# Exploring a minibinder's interface with a DUF1488 protein

The target is a DUF1488 family protein from the Rhizobium/Agrobacterium group.

Target sequence: MMSHDFEIQLCEPAPFLYFENGQMAVTDGASVWLVIVTCEAMKATARPPEMSLRRLVRFVEYYRDLAAAAIRRGEDVDGKVWVTEATVLSSPPSSEVHKELISSGRRPPSGIPQEPADASHGA

Starting binder: HREQRRRMARMNRVLRVLRDEFMRFLRERGVSEDSAQDQLDLLAGAAFLYFMFGVRIPDAEESAEYVQREHGIVTPASIDFFLRRLRELDAAA

Structure prediction before any mutation:
Amino acid sequence: MMSHDFEIQLCEPAPFLYFENGQMAVTDGASVWLVIVTCEAMKATARPPEMSLRRLVRFVEYYRDLAAAAIRRGEDVDGKVWVTEATVLSSPPSSEVHKELISSGRRPPSGIPQEPADASHGA
Amino acid sequence: HREQRRRMARMNRVLRVLRDEFMRFLRERGVSEDSAQDQLDLLAGAAFLYFMFGVRIPDAEESAEYVQREHGIVTPASIDFFLRRLRELDAAA
């Protein structure tokens, strides 16, 4: 498939919580997916561990990007795709986490890797 | 794909009417526009799950503890109104 004009984008409705999981929707212009962000995924996204609408909204673009990668790998089922703890832990951390650390240039050995973008390394 | 478009069209038709009725319901009760919009956003998400994925929407009793724990802005009365009108408007086709 050679269509590069269809990026995975957020779409309505606004992110919301449904019981213990976050819900959000994404589209490529032709299909719509429900993205389910688990409680554990939200807790793993940043410190302190938190499951809340505020966290879901703050990191919504990060979850969109993780969902998009999963969709490209064919991991969606029946219009749904999951962002789990494993998804978050196996992925680069969100830029929302890195804002203070990026401005300082520090490289702390924390549970969340924090490296500047390095094209020679990330190929 | 055709089925998803049908469900979306049905959802949009219902929510166009329901949004107006819900905002009026809250305004008549003195709820600020910002708070009313926040409540609408939360309940519209439930409608999305209902129309697009067939997920049952919990009633006011099932929802009140959860919503109060996470948001604190949605009342049993507003949940009851929204769900009743959603189902009535959906049934009217």

All structures and binding effects here are computed predictions, and none has been tested experimentally.

## Along the target's Phe16–Tyr18 strand

Step 1. If L42Q went into the binder, would the complex be more or less stable?

Result: Much more stable, the prediction says. In helix 2, the binder's Leu42 rests against target Phe16. Glutamine keeps that contact and adds hydrogen bonds to the backbone of target Pro15 and Leu17. Its amide can pair with exposed backbone as leucine cannot, which probably explains the gain. This design becomes the parent, the best so far and the base for further substitutions.

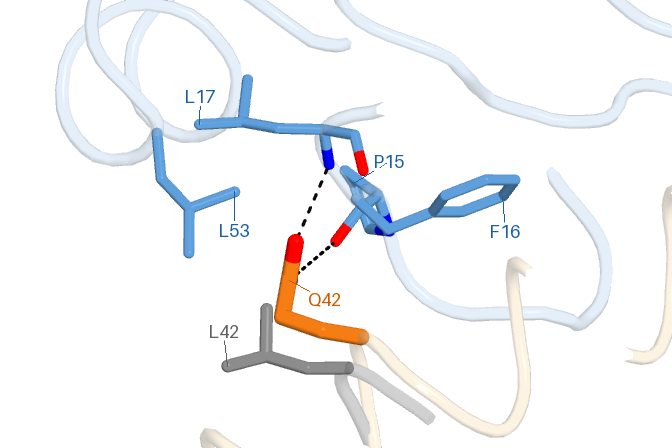
L42Q beside target Pro15, Phe16, Leu17 and Leu53, with the old side chain gray, the new one orange and target residues blue. Throughout, dashed lines are the polar contacts of just the one model drawn; the text counts only contacts that most of the models share.

Step 2. Do A46Y and H71Q reduce the binder's affinity?

Result: No, predicted affinity increases. In helix 2, Ala46 only grazes target Phe16, whereas tyrosine reaches both Phe16 and Tyr18. In helix 3, Gln71 keeps histidine's contact with target Leu17, trades Met51 for Ser52 and hydrogen-bonds to the Leu53 backbone. Added aromatic packing plausibly helps, though either substitution could be responsible. Both carry forward.

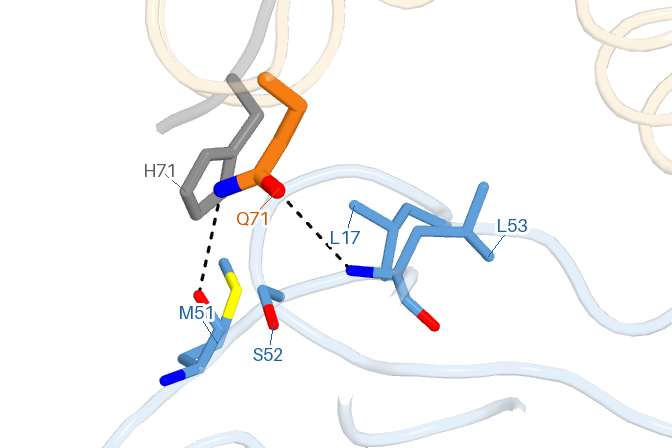
H71Q with target Leu17, Met51, Ser52 and Leu53.

## Helix 2 and the binder's N-terminus

Step 3. If F48T were the only difference from the parent, would binding remain the same?

Result: No, it is predicted to fall sharply. The binder's Phe48 spans a hydrophobic patch of target Pro13, Ala25, Val32 and Leu34. Threonine reaches only Pro13, suggesting that this patch needs a large nonpolar partner. Phe48 stays.

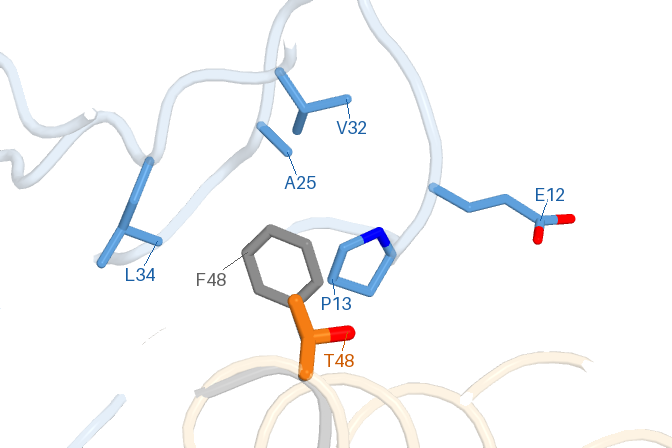
F48T with target Glu12, Pro13, Ala25, Val32 and Leu34.

Step 4. Would A44E make the complex more or less stable?

Result: About equally stable in the model. Alanine and glutamate alike only brush target Pro13, so the added charge seems to find no partner. The parent is kept.

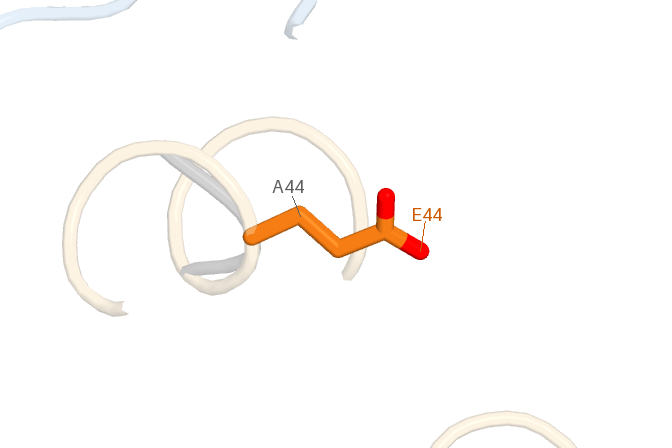
A44E, with no target residue near enough to show.

Step 5. Does H1S lower affinity?

Result: No, computed affinity seems steady. Neither histidine nor serine holds a lasting target contact from the binder's first position in this comparison. His1 remains.

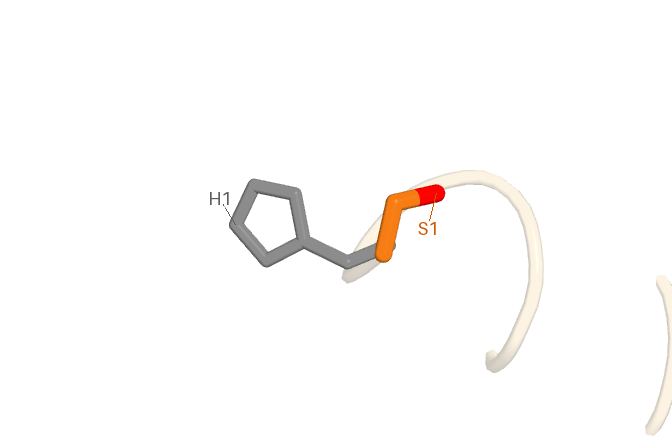
H1S, with no target residue within drawing range.

Step 6. With D41N as the only change, would binding stay the same?

Result: Yes, it is expected to stay about level. Both side chains sit against target Ala14, so the negative charge on this helix 2 residue appears unimportant. The substitution is not adopted.

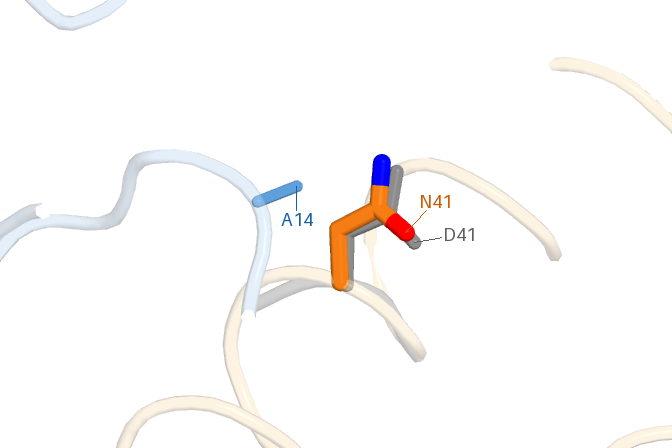
D41N next to target Ala14.

## Across the binder's helices

Step 7. If Q4L, Q42W and L49M went in together, would the complex be more or less stable?

Result: Far less stable, by prediction. In helix 1, Leu4 loses glutamine's hydrogen bond to the target's Val32 backbone. Trp42 touches target Phe16, Leu17 and Leu53 but gives up the Leu17 backbone bond. Met49 keeps leucine's contacts with target Phe16, Tyr18 and Leu34 and adds Gln23. The lost hydrogen bonds are a likely cause, although no substitution is isolated. All are discarded.

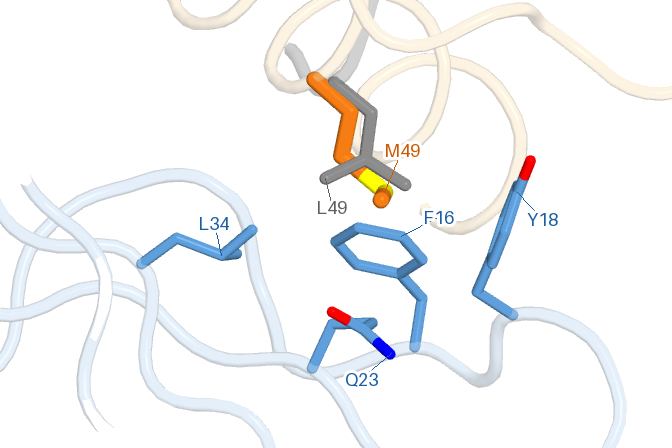
L49M among target Phe16, Tyr18, Gln23 and Leu34.

Step 8. Do Q42S, F48D and Y66F reduce affinity?

Result: Yes, predicted affinity drops steeply. The variant cannot be placed reliably on the target, so its contacts are unknown. Serine may be too short for Gln42's backbone bond, and aspartate would bring charge to the hydrophobic patch. Phenylalanine removes the hydroxyl from binder Tyr66, which lies against target Phe19, Glu20 and Met51. The parent stands.

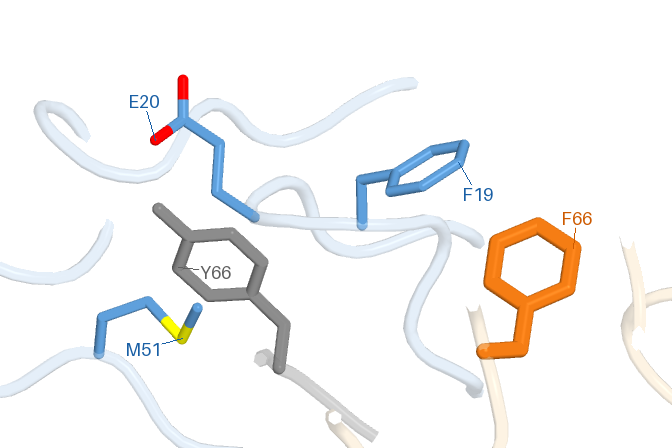
Y66F, with the variant laid onto the parent's pose, near target Phe19, Glu20 and Met51.

Step 9. If only H1R and Q71E differed from the parent, would binding remain the same?

Result: Yes, modelled binding is about the same. Arg1, like histidine, finds no steady partner. Glu71 touches target Leu53 but loses the hydrogen bond to its backbone and the contacts with Leu17 and Ser52, hinting that these contribute little. Neither substitution is kept.

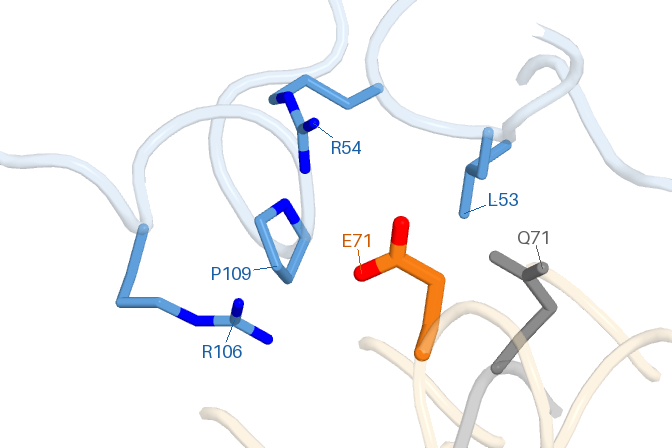
Q71E, with the old binder laid onto the new pose, near target Leu53, Arg54, Arg106 and Pro109.

## Around the target's Phe16, Tyr18 and Phe19

Step 10. Would A60L, E62R and Q71S, all in helix 3, leave the complex more or less stable?

Result: More stable, according to the prediction. Leu60 just reaches target Tyr18, where alanine has no steady contact. Arg62 lies against target Phe19 as glutamate does, and Ser71 gives up glutamine's contacts. These local changes do not explain the gain.

Elsewhere, binder Tyr46 gains a hydrogen bond to the target's Leu17 backbone, and binder Ser63 meets target Tyr18, while binder Arg56 and Pro58 let go of it. Helix 3 may be settling differently. All three substitutions enter the parent.

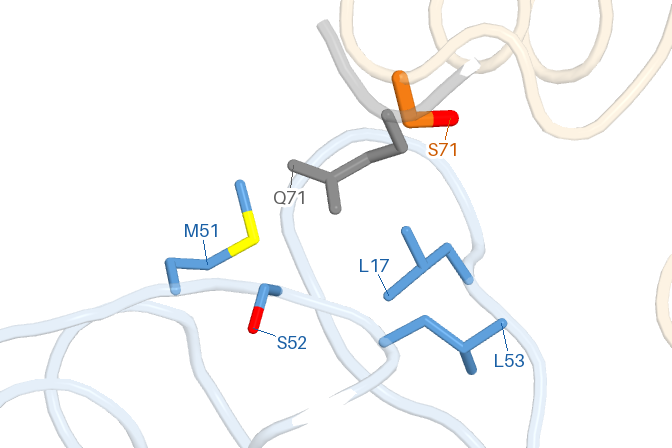
Q71S with target Leu17, Met51, Ser52 and Leu53.

Step 11. Do G45I and Y66N weaken affinity?

Result: Yes, computed affinity falls a long way. In helix 2, Gly45 skims target Pro13 and Phe16, while isoleucine presses on Phe16. Binder Met8, Asp41 and Gln42 lose their packing against target Val32, Ala14 and Phe16, respectively, as though the added bulk props the surfaces apart. Asn66 could also hurt, since it loses target Glu20 and scarcely reaches Phe19. Both substitutions are dropped.

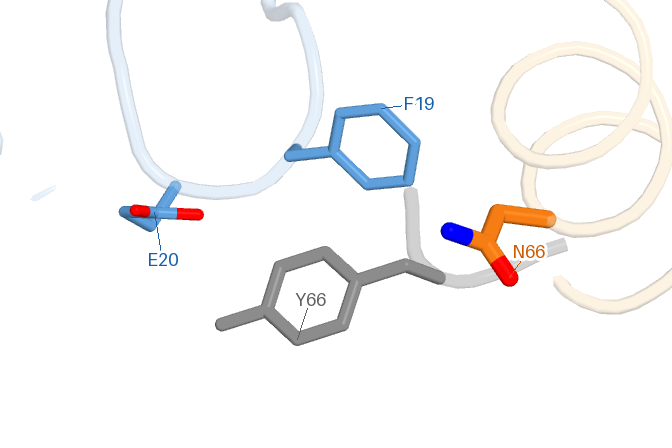
Y66N beside target Phe19 and Glu20.

Step 12. With G45I, S63W and Y66M in the parent, would binding stay the same?

Result: No, a large decrease is predicted. Trp63 spreads across target Phe16 through Phe19 but loses serine's hydrogen bond to the Phe19 backbone. Met66 keeps target Phe19 and loses Glu20. Binder Met8, Asp41 and Gln42 lose the same packing as in step 11, which casts suspicion on the shared G45I without proving it responsible. The parent is unchanged.

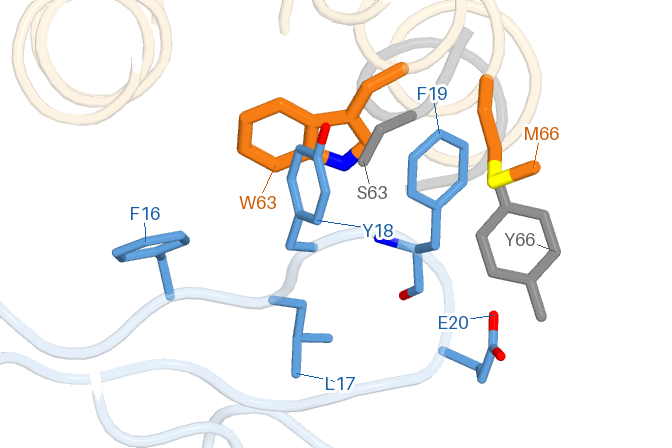
S63W and Y66M along target Phe16 through Glu20.

Step 13. If R62L went in, would the complex be more or less stable?

Result: About equally stable, as modelled. Leucine rests against target Phe19, as arginine and glutamate do from this position, so the contact probably needs no particular charge. Arg62 stays.

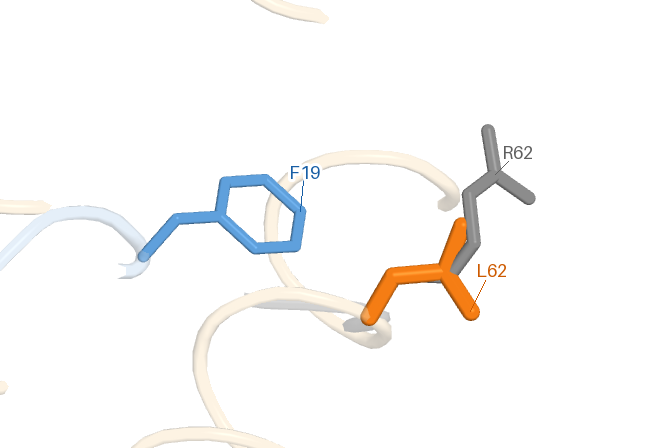
R62L against target Phe19.

Step 14. Do Q42W, G45V and Y46M reduce affinity?

Result: Yes, expected affinity is far lower. No trustworthy bound arrangement emerges, so any explanation is tentative. The substitutions replace Gln42 and Tyr46, both hydrogen-bonded to the target's Leu17 backbone, and put a branched side chain where Gly45 approaches target Phe16. None carries forward.

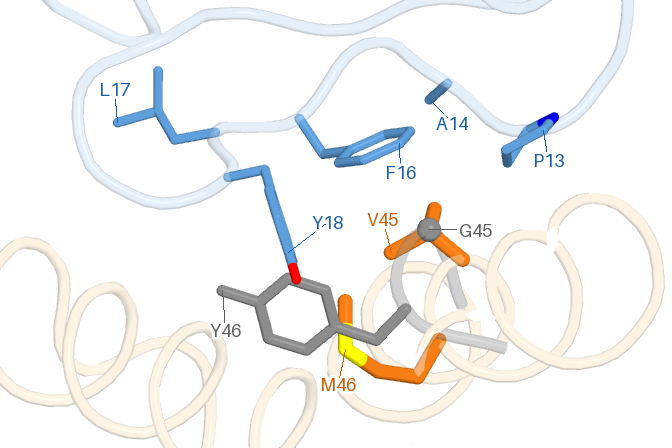
G45V and Y46M with target Pro13, Ala14, Phe16, Leu17 and Tyr18.

## Helix 3 and the adjoining loop

Step 15. If Y66R and I73L were the only differences, would binding remain the same?

Result: Yes, predicted binding hardly moves. Arg66 keeps tyrosine's contacts with target Phe19 and Glu20 and forms a salt bridge with the latter. In the loop, Leu73 retains target Leu53 and adds Leu17. The extra contacts bring no clear benefit, perhaps partly because water competes for the charged groups. The parent is retained.

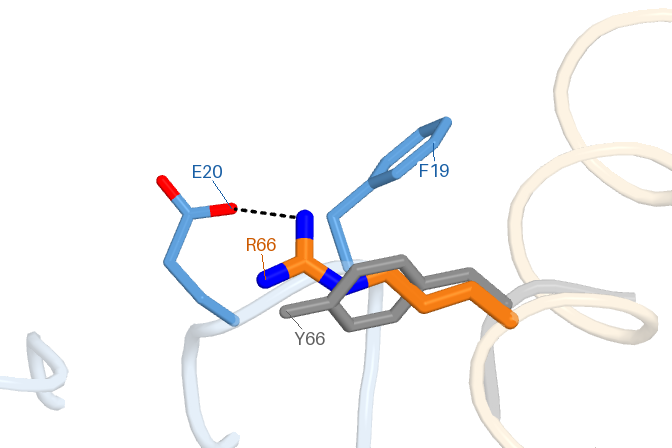
Y66R with target Phe19 and Glu20.

Step 16. Would L60K make the complex more or less stable?

Result: Much less stable in the prediction. Leu60 only grazes target Tyr18, and lysine has no steady contact, a small difference for so large an effect. However, binder Tyr46 loses its bond to target Leu17, and binder Asp41 and Ser63 lose their packing against target Ala14 and Tyr18, respectively. A nonpolar residue here may help seat the helices in a way that charged lysine disrupts. Leu60 stays.

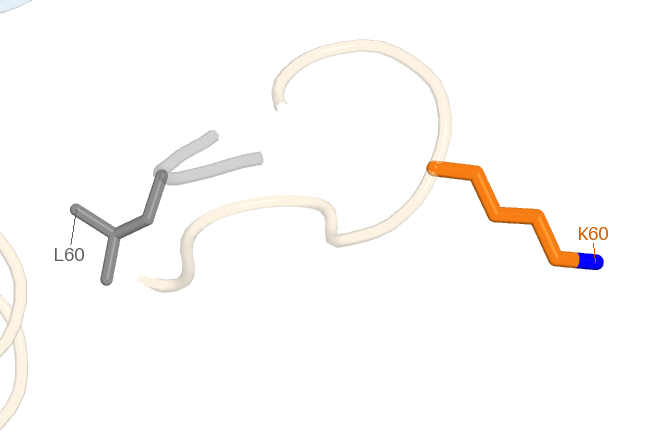
L60K, with the old binder laid onto the new pose and no target residue close enough to show.

Step 17. Do D59M and S63V lower affinity?

Result: No, modelled affinity seems steady. Met59 settles against target Phe19, which aspartate only brushes. Val63 keeps serine's contacts with target Tyr18 and Phe19 but lacks its backbone hydrogen bond. Binder Tyr46, Val55 and Arg62 also lose some packing, so gains and losses may cancel. Neither substitution is adopted.

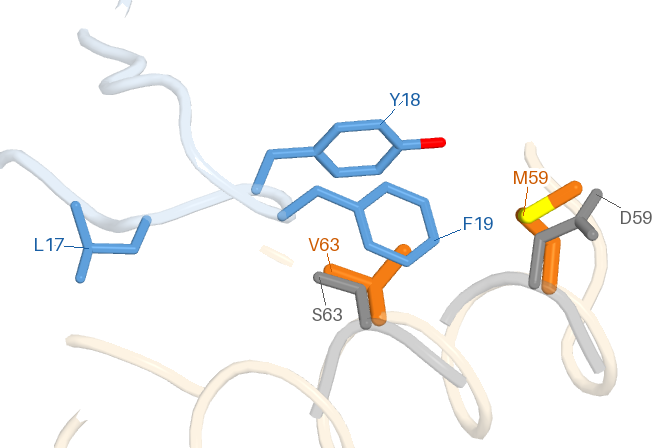
S63V and D59M near target Leu17, Tyr18 and Phe19.

Step 18. With S63A alone, would binding remain the same?

Result: Yes, it is predicted to stay about the same. Alanine still touches target Tyr18 and Phe19 without bonding to the Phe19 backbone, suggesting that serine's hydrogen bond is dispensable. The parent keeps Ser63.

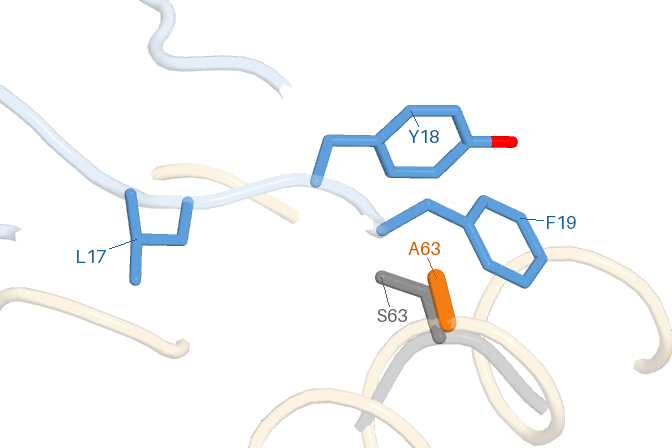
S63A beside target Leu17, Tyr18 and Phe19.

## The whole interface

The best design comes from step 10. It differs from the starting binder by L42Q, A46Y, A60L, E62R and H71S, and is predicted to bind far better.

Final binder: HREQRRRMARMNRVLRVLRDEFMRFLRERGVSEDSAQDQLDQLAGYAFLYFMFGVRIPDLERSAEYVQRESGIVTPASIDFFLRRLRELDAAA

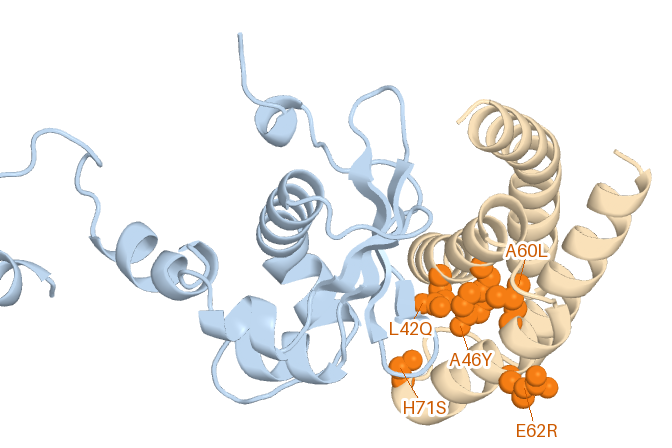
The final complex, with the target pale blue, the binder pale orange and side chains that differ from the start as orange spheres.

The predictions favor a binder that both hydrogen-bonds to the target's exposed backbone and covers its hydrophobic side chains. Single substitutions give the clearest support to glutamine at binder position 42, bonding to target Leu17; a large nonpolar ring at 48, covering target Pro13, Ala25, Val32 and Leu34; and leucine over lysine at 60, probably as indirect support.

Evidence from combined substitutions also favors tyrosine at 46, against target Phe16 and Tyr18, and possibly glutamine at 4, bonding to target Val32. Binder Leu49 and Phe53 extend the nonpolar cover around target Leu34, though their individual contributions are untested. Binder positions 1, 41, 44, 62 and 63 each tolerate the single substitution tried there.

The predictions argue against small polar or charged residues at 48, lysine at 60 and giving up glutamine at 42. They also favor leaving glycine at 45, since every combination that adds bulk there fares much worse.